Binder designs against a putative PIN-domain nucleotide-binding protein from Thermococcus

The target is a putative nucleotide-binding protein from Thermococcus that contains a PIN domain.

Target sequence: MVPVINDIVFSEFLFHYIALKTGVSPFTIKKRGEIGKVILTEEPKDFLNQFHVLPTDDEVLEVSYGLIRKHNLLPNDAIILATCLVFEVRNFGTLDSDLKQAGEKEGLNVLP

Starting minibinder: MKNNLSGISFLFQDDELVEIIKEFYKKYKKLPFEEKVKKAEEFFKEKGVNVDFALLFVAALSKN

Structure prediction before any mutation:
């Protein structure tokens, strides 16, 4: 039982990983010049390599553009939702209420 | 305890995993985050889910 990710989710994880390891905003860590110290080991990459990665290909991008217009979504959210639709992933986890509503309107089962 | 992973989105191809997550959330959604994490280790291990993945899902789908 392995969940899947795409490049947007990969990026979100690493952003939040920096906050988790340091207790402060990734923007603060960047300002200090310390991103490389936080992402020094292979630990976060080795963990993420366990997931199956779905590509953000031309079809995903085309679908995402329509989802931005249809659901008033920001682009990263639209790409995530488009990935679900293109690859027929029916189950999606998010706490974002706008993305939940959009996912449900597109017929997805949205967790929690 | 601070939940720095809250709000990360995940895609779930496995419907059985989805139902396990729904069952966990229904039982424990009201618990403080630290208590959810403790319950998650026991609950997901019993269900045969990788505990590290389960802890990530609980963190991602739990409000601060």
């Amino acid at each position: 039982m392995v969940p899947v990710i795409n490049d947007i989710v990969f990026s979100e994880f690493l952003f939040h990983y920096i906050a988790l390891k340091t207790g402060v905003s990734p923007f603060t860590i960047k300002k200090r010049g310390e991103i490389g110290k936080v992402i020094l080991t292979e630990e976060p990459k080795d963990f993420l390599n366990q997931f199956h990665v779905l590509p953000t290909d031309d079809e995903v991008l085309e679908v995402s553009y329509g989802l931005i217009r249809k659901h008033n979504l920001l682009p990263n959210d639209a790409i995530i939702l488009a990935t679900c639709l293109v690859f027929e992933v029916r189950n999606f986890g998010t706490l974002d209420s706008d993305l939940k509503q959009a996912g449900e309107k597109e017929g997805l089962n949205v967790l929690p | 305890m601070k939940n720095n992973l809250s709000g990360i989105s995940f895609l779930f191809q496995d419907d059985e995993l989805v139902e396990i997550i729904k069952e966990f959330y229904k039982k424990y959604k009201k618990l403080p985050f630290e208590e959810k994490v403790k319950k998650a280790e026991e609950f997901f291990k019993e269900k045969g889910v990788n505990v590290d993945f389960a802890l990530l899902f609980v963190a991602a789908l739990s409000k601060n």

All structures and outcomes here are computed predictions, and real binding may differ.

The first design carries Phe12Leu/Leu56Trp, and the modelled interface improves. On the binder's strand, Leu12 keeps the backbone hydrogen bonds to target Asn91 but loses contact with Leu111. Helical Trp56 retains the target's Phe13, Phe47 and Phe51 and adds Val9 and Leu48. The broad indole plausibly covers this hydrophobic patch better, though either swap could be responsible. Both enter the template.

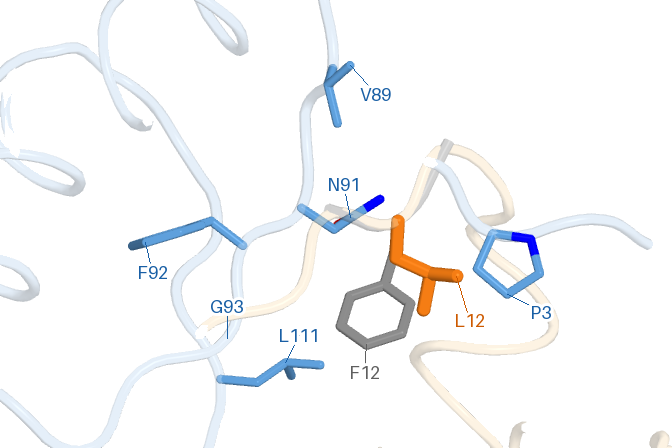
Phe12Leu near target Pro3, Asn91 and Leu111, with the old side chain gray, the new one orange and target residues blue. In every panel, a dashed line is a polar contact in that particular model; a bond that most other predictions lack is treated as absent in the text.

With Asn4Leu/Gln13Glu/Lys22Gln/Phe57His, the modelled interface deteriorates sharply, and the binder can no longer be placed reliably. In the template, these residues meet the target's His16, Val4, Leu111 and Pro3, respectively, among others. A charge at position 13, beside target valines, may be costly, but no swap can be singled out.

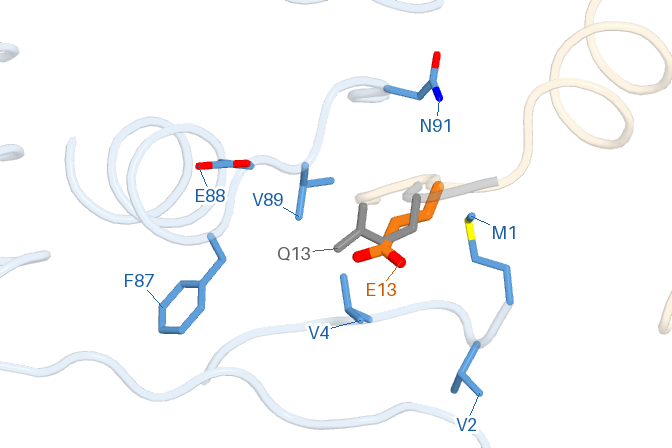
Gln13Glu with target Val4, Glu88 and Val89.

Phe53Val alone brings a large improvement and is carried forward. The helical phenylalanine touched target Pro3, Phe47, Gln50 and Phe51, whereas valine touches only Pro3 and Phe51. Contacts along the binder's strand shift too, with Leu11 gaining target Thr83 and Val89. The smaller side chain may let the binder seat more comfortably.

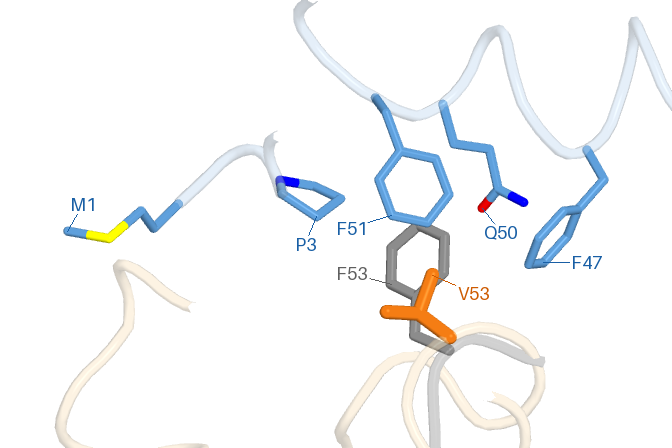
Phe53Val with target Pro3, Phe47, Gln50 and Phe51.

Leu5Ile makes the modelled interface much worse. This loop leucine only grazes target His16, and isoleucine has no consistent partner. So small a loss hardly explains the result, although branching next to the backbone could alter the loop's shape.

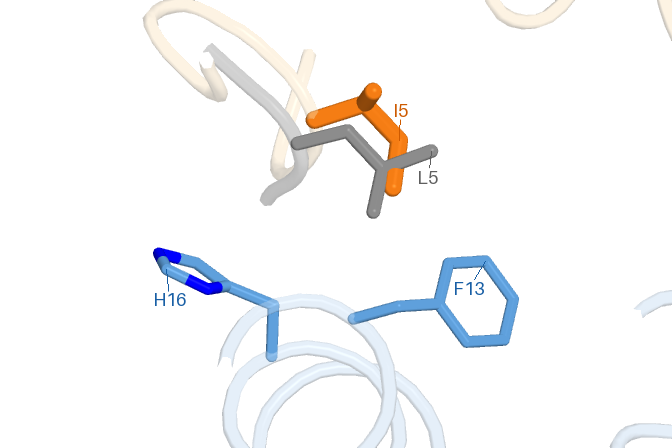
Leu5Ile near target Phe13 and His16.

A steep deterioration follows Phe10Leu/Leu11Glu/Lys22Pro/Leu61Val, leaving the binder's position uncertain. Glu11 puts a charge where leucine lay against target Thr83, Cys84 and Val89, and Pro22 probably disrupts a binder helix. Positions 10 and 61, both in contact with target Leu111, also shrink. Any of these could contribute.

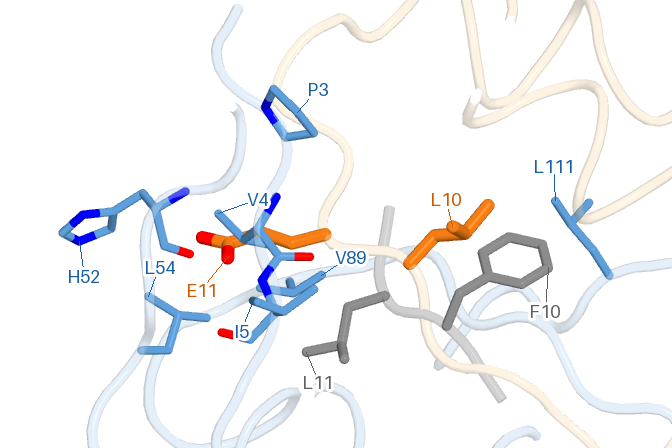
Leu11Glu and Phe10Leu laid onto the template's pose, with target Val4, Ile5, Val89 and Leu111.

The modelled interface also deteriorates heavily with Ile8Met/Asp14Val, and no dependable arrangement emerges. Both are loop positions, with Ile8 resting against target His16 and Asp14 against Met1. Valine may suit the turn after the strand less well than aspartate, but the contacts do not reveal the cause.

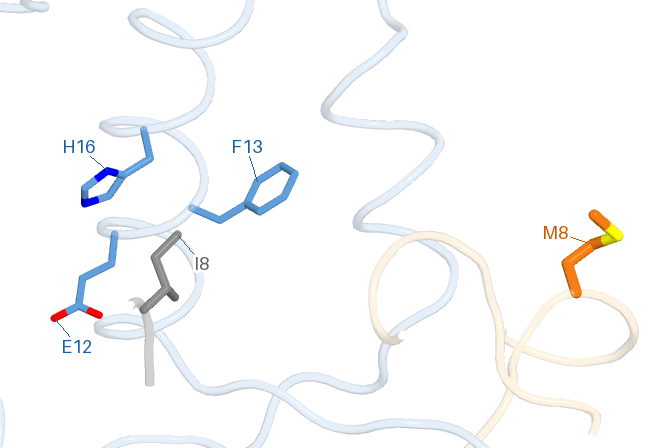
Ile8Met laid onto the template's pose, with target Glu12, Phe13 and His16.

Ala60Phe is far worse than the template, enough by itself to leave the complex poorly defined. The helical alanine just brushes target Leu95. There may be no room for a ring here, either against the target or within the binder.

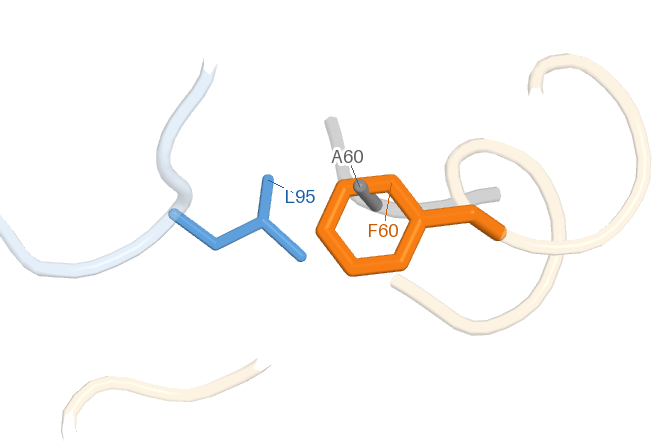
Ala60Phe beside target Leu95.

Under Leu11Pro/Val18Thr/Val53Ala/Leu61Pro, the modelled interface deteriorates severely and loses any well-defined placement. Proline lacks a backbone NH and could distort both the strand at 11 and the helix at 61. The other swaps remove hydrophobic surface that faced target Leu111 from position 18, and Pro3 and Phe51 from position 53. Their separate effects are unknown.

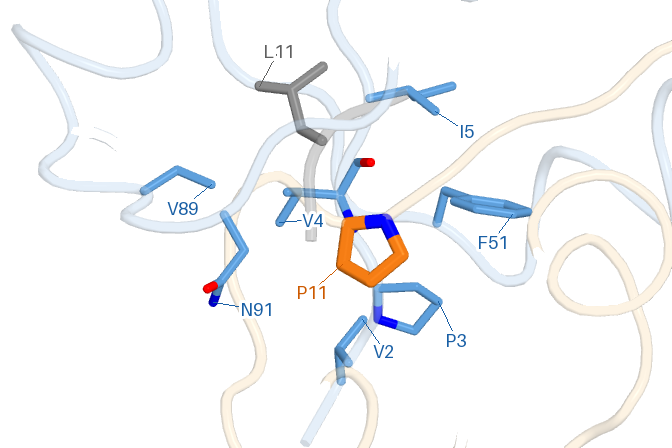
Leu11Pro laid onto the template's pose, with target Pro3, Val4 and Val89.

Leu11Ile/Gln13Asp produces a marked deterioration. Ile11 keeps the leucine's partners and adds target Val4 and Ile80, while the shorter Asp13 loses Val4 and stays beside Val89. A carboxylate on this nonpolar surface may be unfavorable, or isoleucine may fit awkwardly despite its wider contacts.

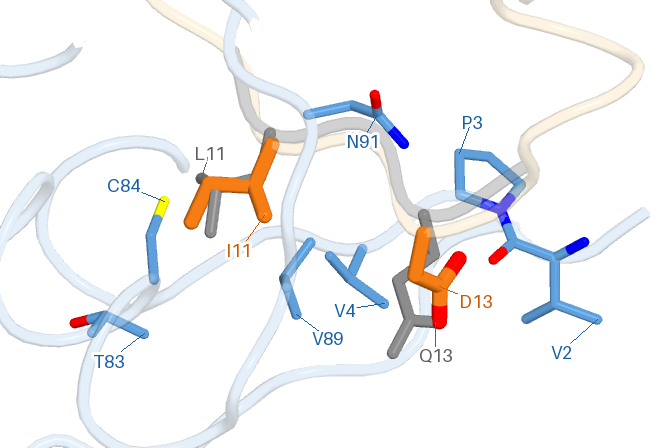
Leu11Ile and Gln13Asp with target Val4, Thr83, Cys84 and Val89.

Next comes Leu5Asp/Leu61Gln, which is much worse and yields no trustworthy model of the complex. Both swaps make a leucine polar. Leu5 has little target contact, but Leu61 covers target Leu111 and Pro112, a surface likely to prefer hydrocarbon to an amide. The effect of losing Leu5 cannot be separated from this.

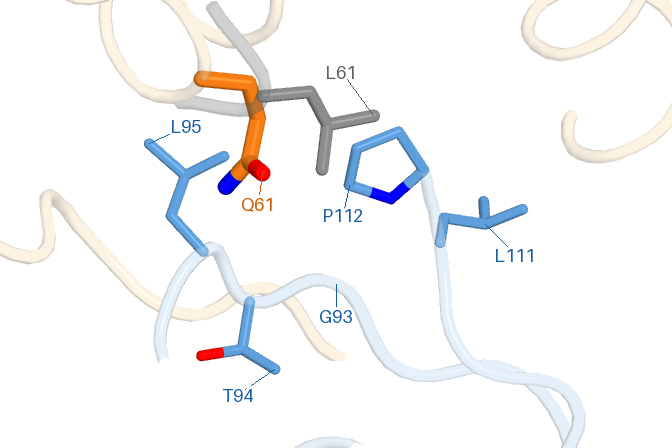
Leu61Gln with target Leu95, Leu111 and Pro112.

Phe10Tyr/Asp15Glu sets the modelled interface far back, again with an uncertain placement. In the template, Phe10 lies against target Gly93 and Leu111 and pairs with the Gly93 backbone, while Asp15 hydrogen-bonds to target Asn91. Tyrosine's hydroxyl may be hard to accommodate there, though the longer acid could also matter.

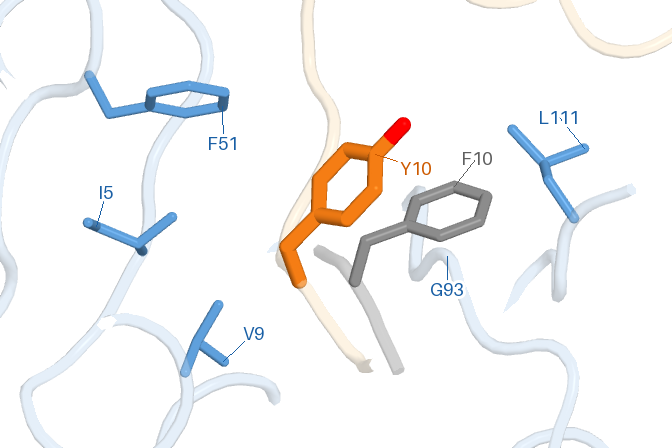
Phe10Tyr with target Ile5, Phe51, Gly93 and Leu111.

With Ile8Val/Asp15Glu/Tyr25Trp/Leu61Met, the modelled interface improves, and all four swaps join the template. Val8 keeps target His16 and adds Glu12, to which binder Ser9 now hydrogen-bonds. Glu15 preserves the bond to target Asn91, Trp25 stays on Pro112, and Met61 still covers Leu111 and Pro112. Binder Leu11 gains target Val4 but leaves Thr83 and Cys84. The new hydrogen bonding may help, but no single swap can be credited. Since Glu15 is tolerated here, Tyr10 becomes the likelier problem in the previous design.

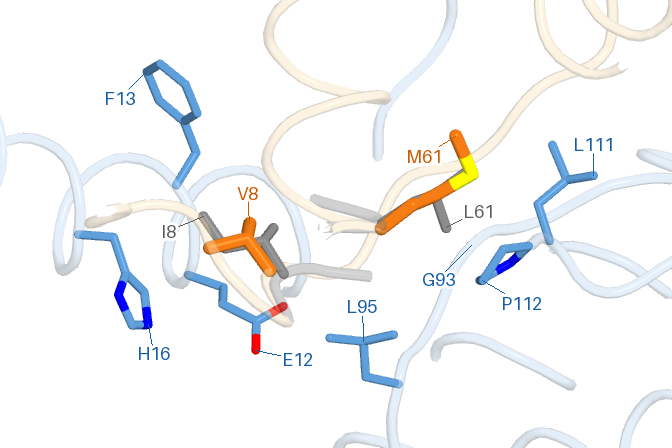
Leu61Met and Ile8Val with target Glu12, His16, Leu111 and Pro112.

Trp56Met causes a large deterioration. Methionine still meets the target's Phe13, Phe47 and Phe51, but does not reach Ile5 and Val9 as tryptophan does. This isolated swap suggests that the patch needs a broad ring, consistent with the earlier gain when Trp56 replaced leucine.

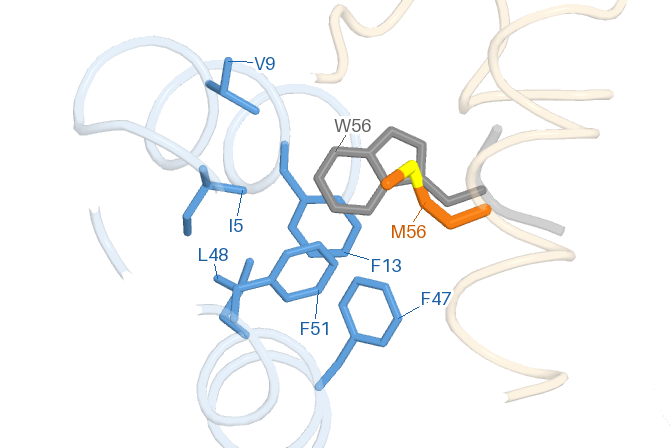
Trp56Met with target Ile5, Val9, Phe13, Phe47 and Phe51.

The modelled interface fares much worse with Lys22His/Asn50Tyr. Helical Lys22 lies against target Leu111, probably through its long aliphatic stem, and histidine keeps no lasting contact. Loop residue Asn50 hydrogen-bonds to target Gln50, whereas tyrosine only skims that residue and Met1. Either loss could matter.

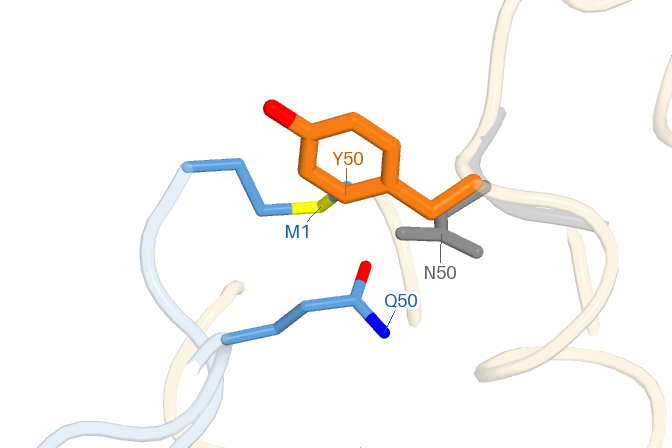
Asn50Tyr near target Met1 and Gln50.

Ser6Ala/Asp52His leads to a pronounced deterioration, although the direct partners stay the same. Loop position 6 still grazes target Leu95, and helical position 52 still touches Phe47. Elsewhere, binder Val8, Leu11 and Leu12 lose contact with target Glu12, Ile5 and Asn91, respectively, while other contacts form. The effect may be indirect, perhaps through the binder's local shape.

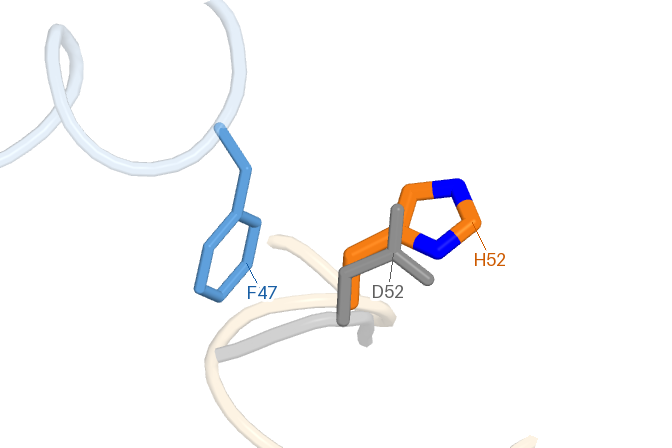
Asp52His beside target Phe47.

For Asn4Glu/Leu11Ile, the modelled interface deteriorates greatly. Glu4 preserves the loop's backbone hydrogen bond to target His16 and its contacts with Ala19 and Leu20. Ile11 keeps target Val4 and trades Ile5 for Val9, Ile80, Cys84 and Val89, while binder Leu12 stops leaning on Asn91. Both designs containing Ile11 do badly despite its broader reach, which casts suspicion on it, but each also adds an acidic residue.

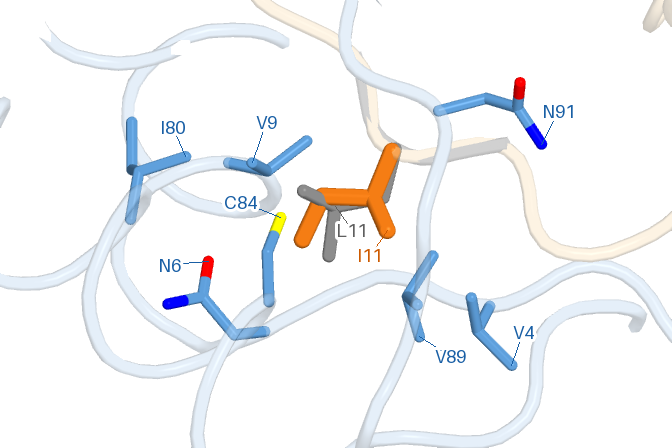
Leu11Ile with target Val4, Val9, Ile80, Cys84 and Val89.

Val53Phe restores the starting residue, and the modelled interface deteriorates sharply. Valine now sits against target Phe47 and Phe51, whereas phenylalanine loses Phe47 and extends to Pro3 and Gln50. Binder Val8 and Leu11 also lose target Glu12 and Ile5, respectively. Valine thus wins in both backgrounds, plausibly because the ring shifts how the binder sits.

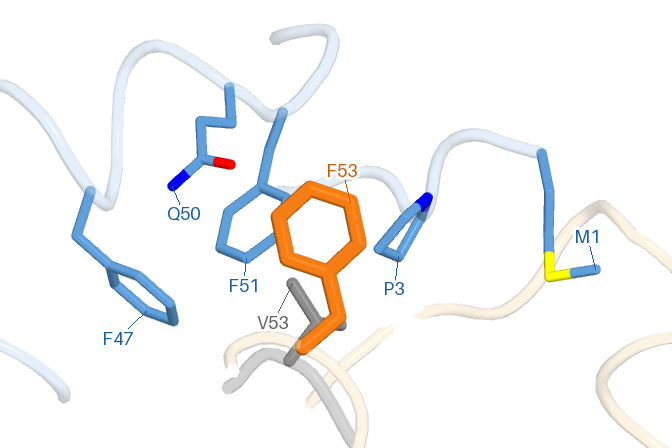
Val53Phe with target Pro3, Phe47, Gln50 and Phe51.

The best design carries Ile8Val/Phe12Leu/Asp15Glu/Tyr25Trp/Phe53Val/Leu56Trp/Leu61Met. Its interface is confidently predicted and greatly improved over the start.

Final sequence: MKNNLSGVSFLLQDEELVEIIKEFWKKYKKLPFEEKVKKAEEFFKEKGVNVDVALWFVAAMSKN

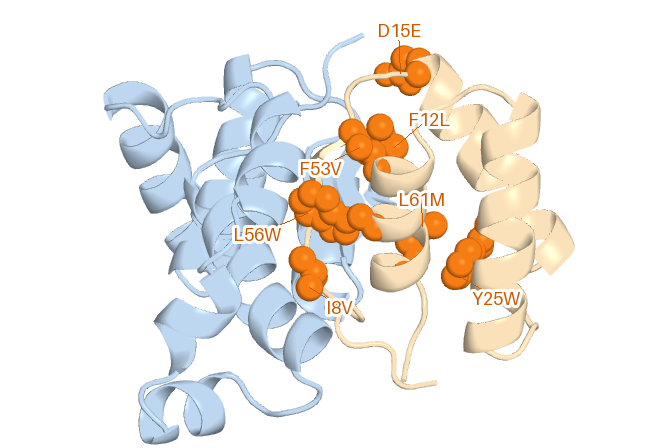
The final complex, with the target pale blue, the binder pale orange and side chains that differ from the start as orange spheres.

The predictions favor a binder whose strand pairs, through positions 10 and 12, with the backbone of target Gly93 and Asn91, alongside a helix covering the target's aromatic patch. The clearest preferences lie on that helix: a large tryptophan at 56 against target Ile5, Val9, Phe13, Phe47 and Phe51, and a compact valine at 53 against Phe47 and Phe51.

Less firmly, since the evidence comes from combined swaps, the predictions favor Phe10 and Leu11 on the binder's strand and a hydrophobic residue such as methionine at 61. Binder Lys22 and Trp25 help cover target Leu111 and Pro112. The best design's polar contacts also look worth keeping, namely binder Asn4, Ser9, Glu15 and Asn50 with target His16, Glu12, Asn91 and Gln50, respectively.

The swaps most clearly disfavored are phenylalanine at binder position 53 or 60, methionine at 56 and isoleucine at 5. Prolines in the strand or helices, acidic residues at 11 or 13, isoleucine at 11 and tyrosine at 10 appear only in poor designs, though never alone. Against this target, touching more residues does not by itself improve the modelled interface.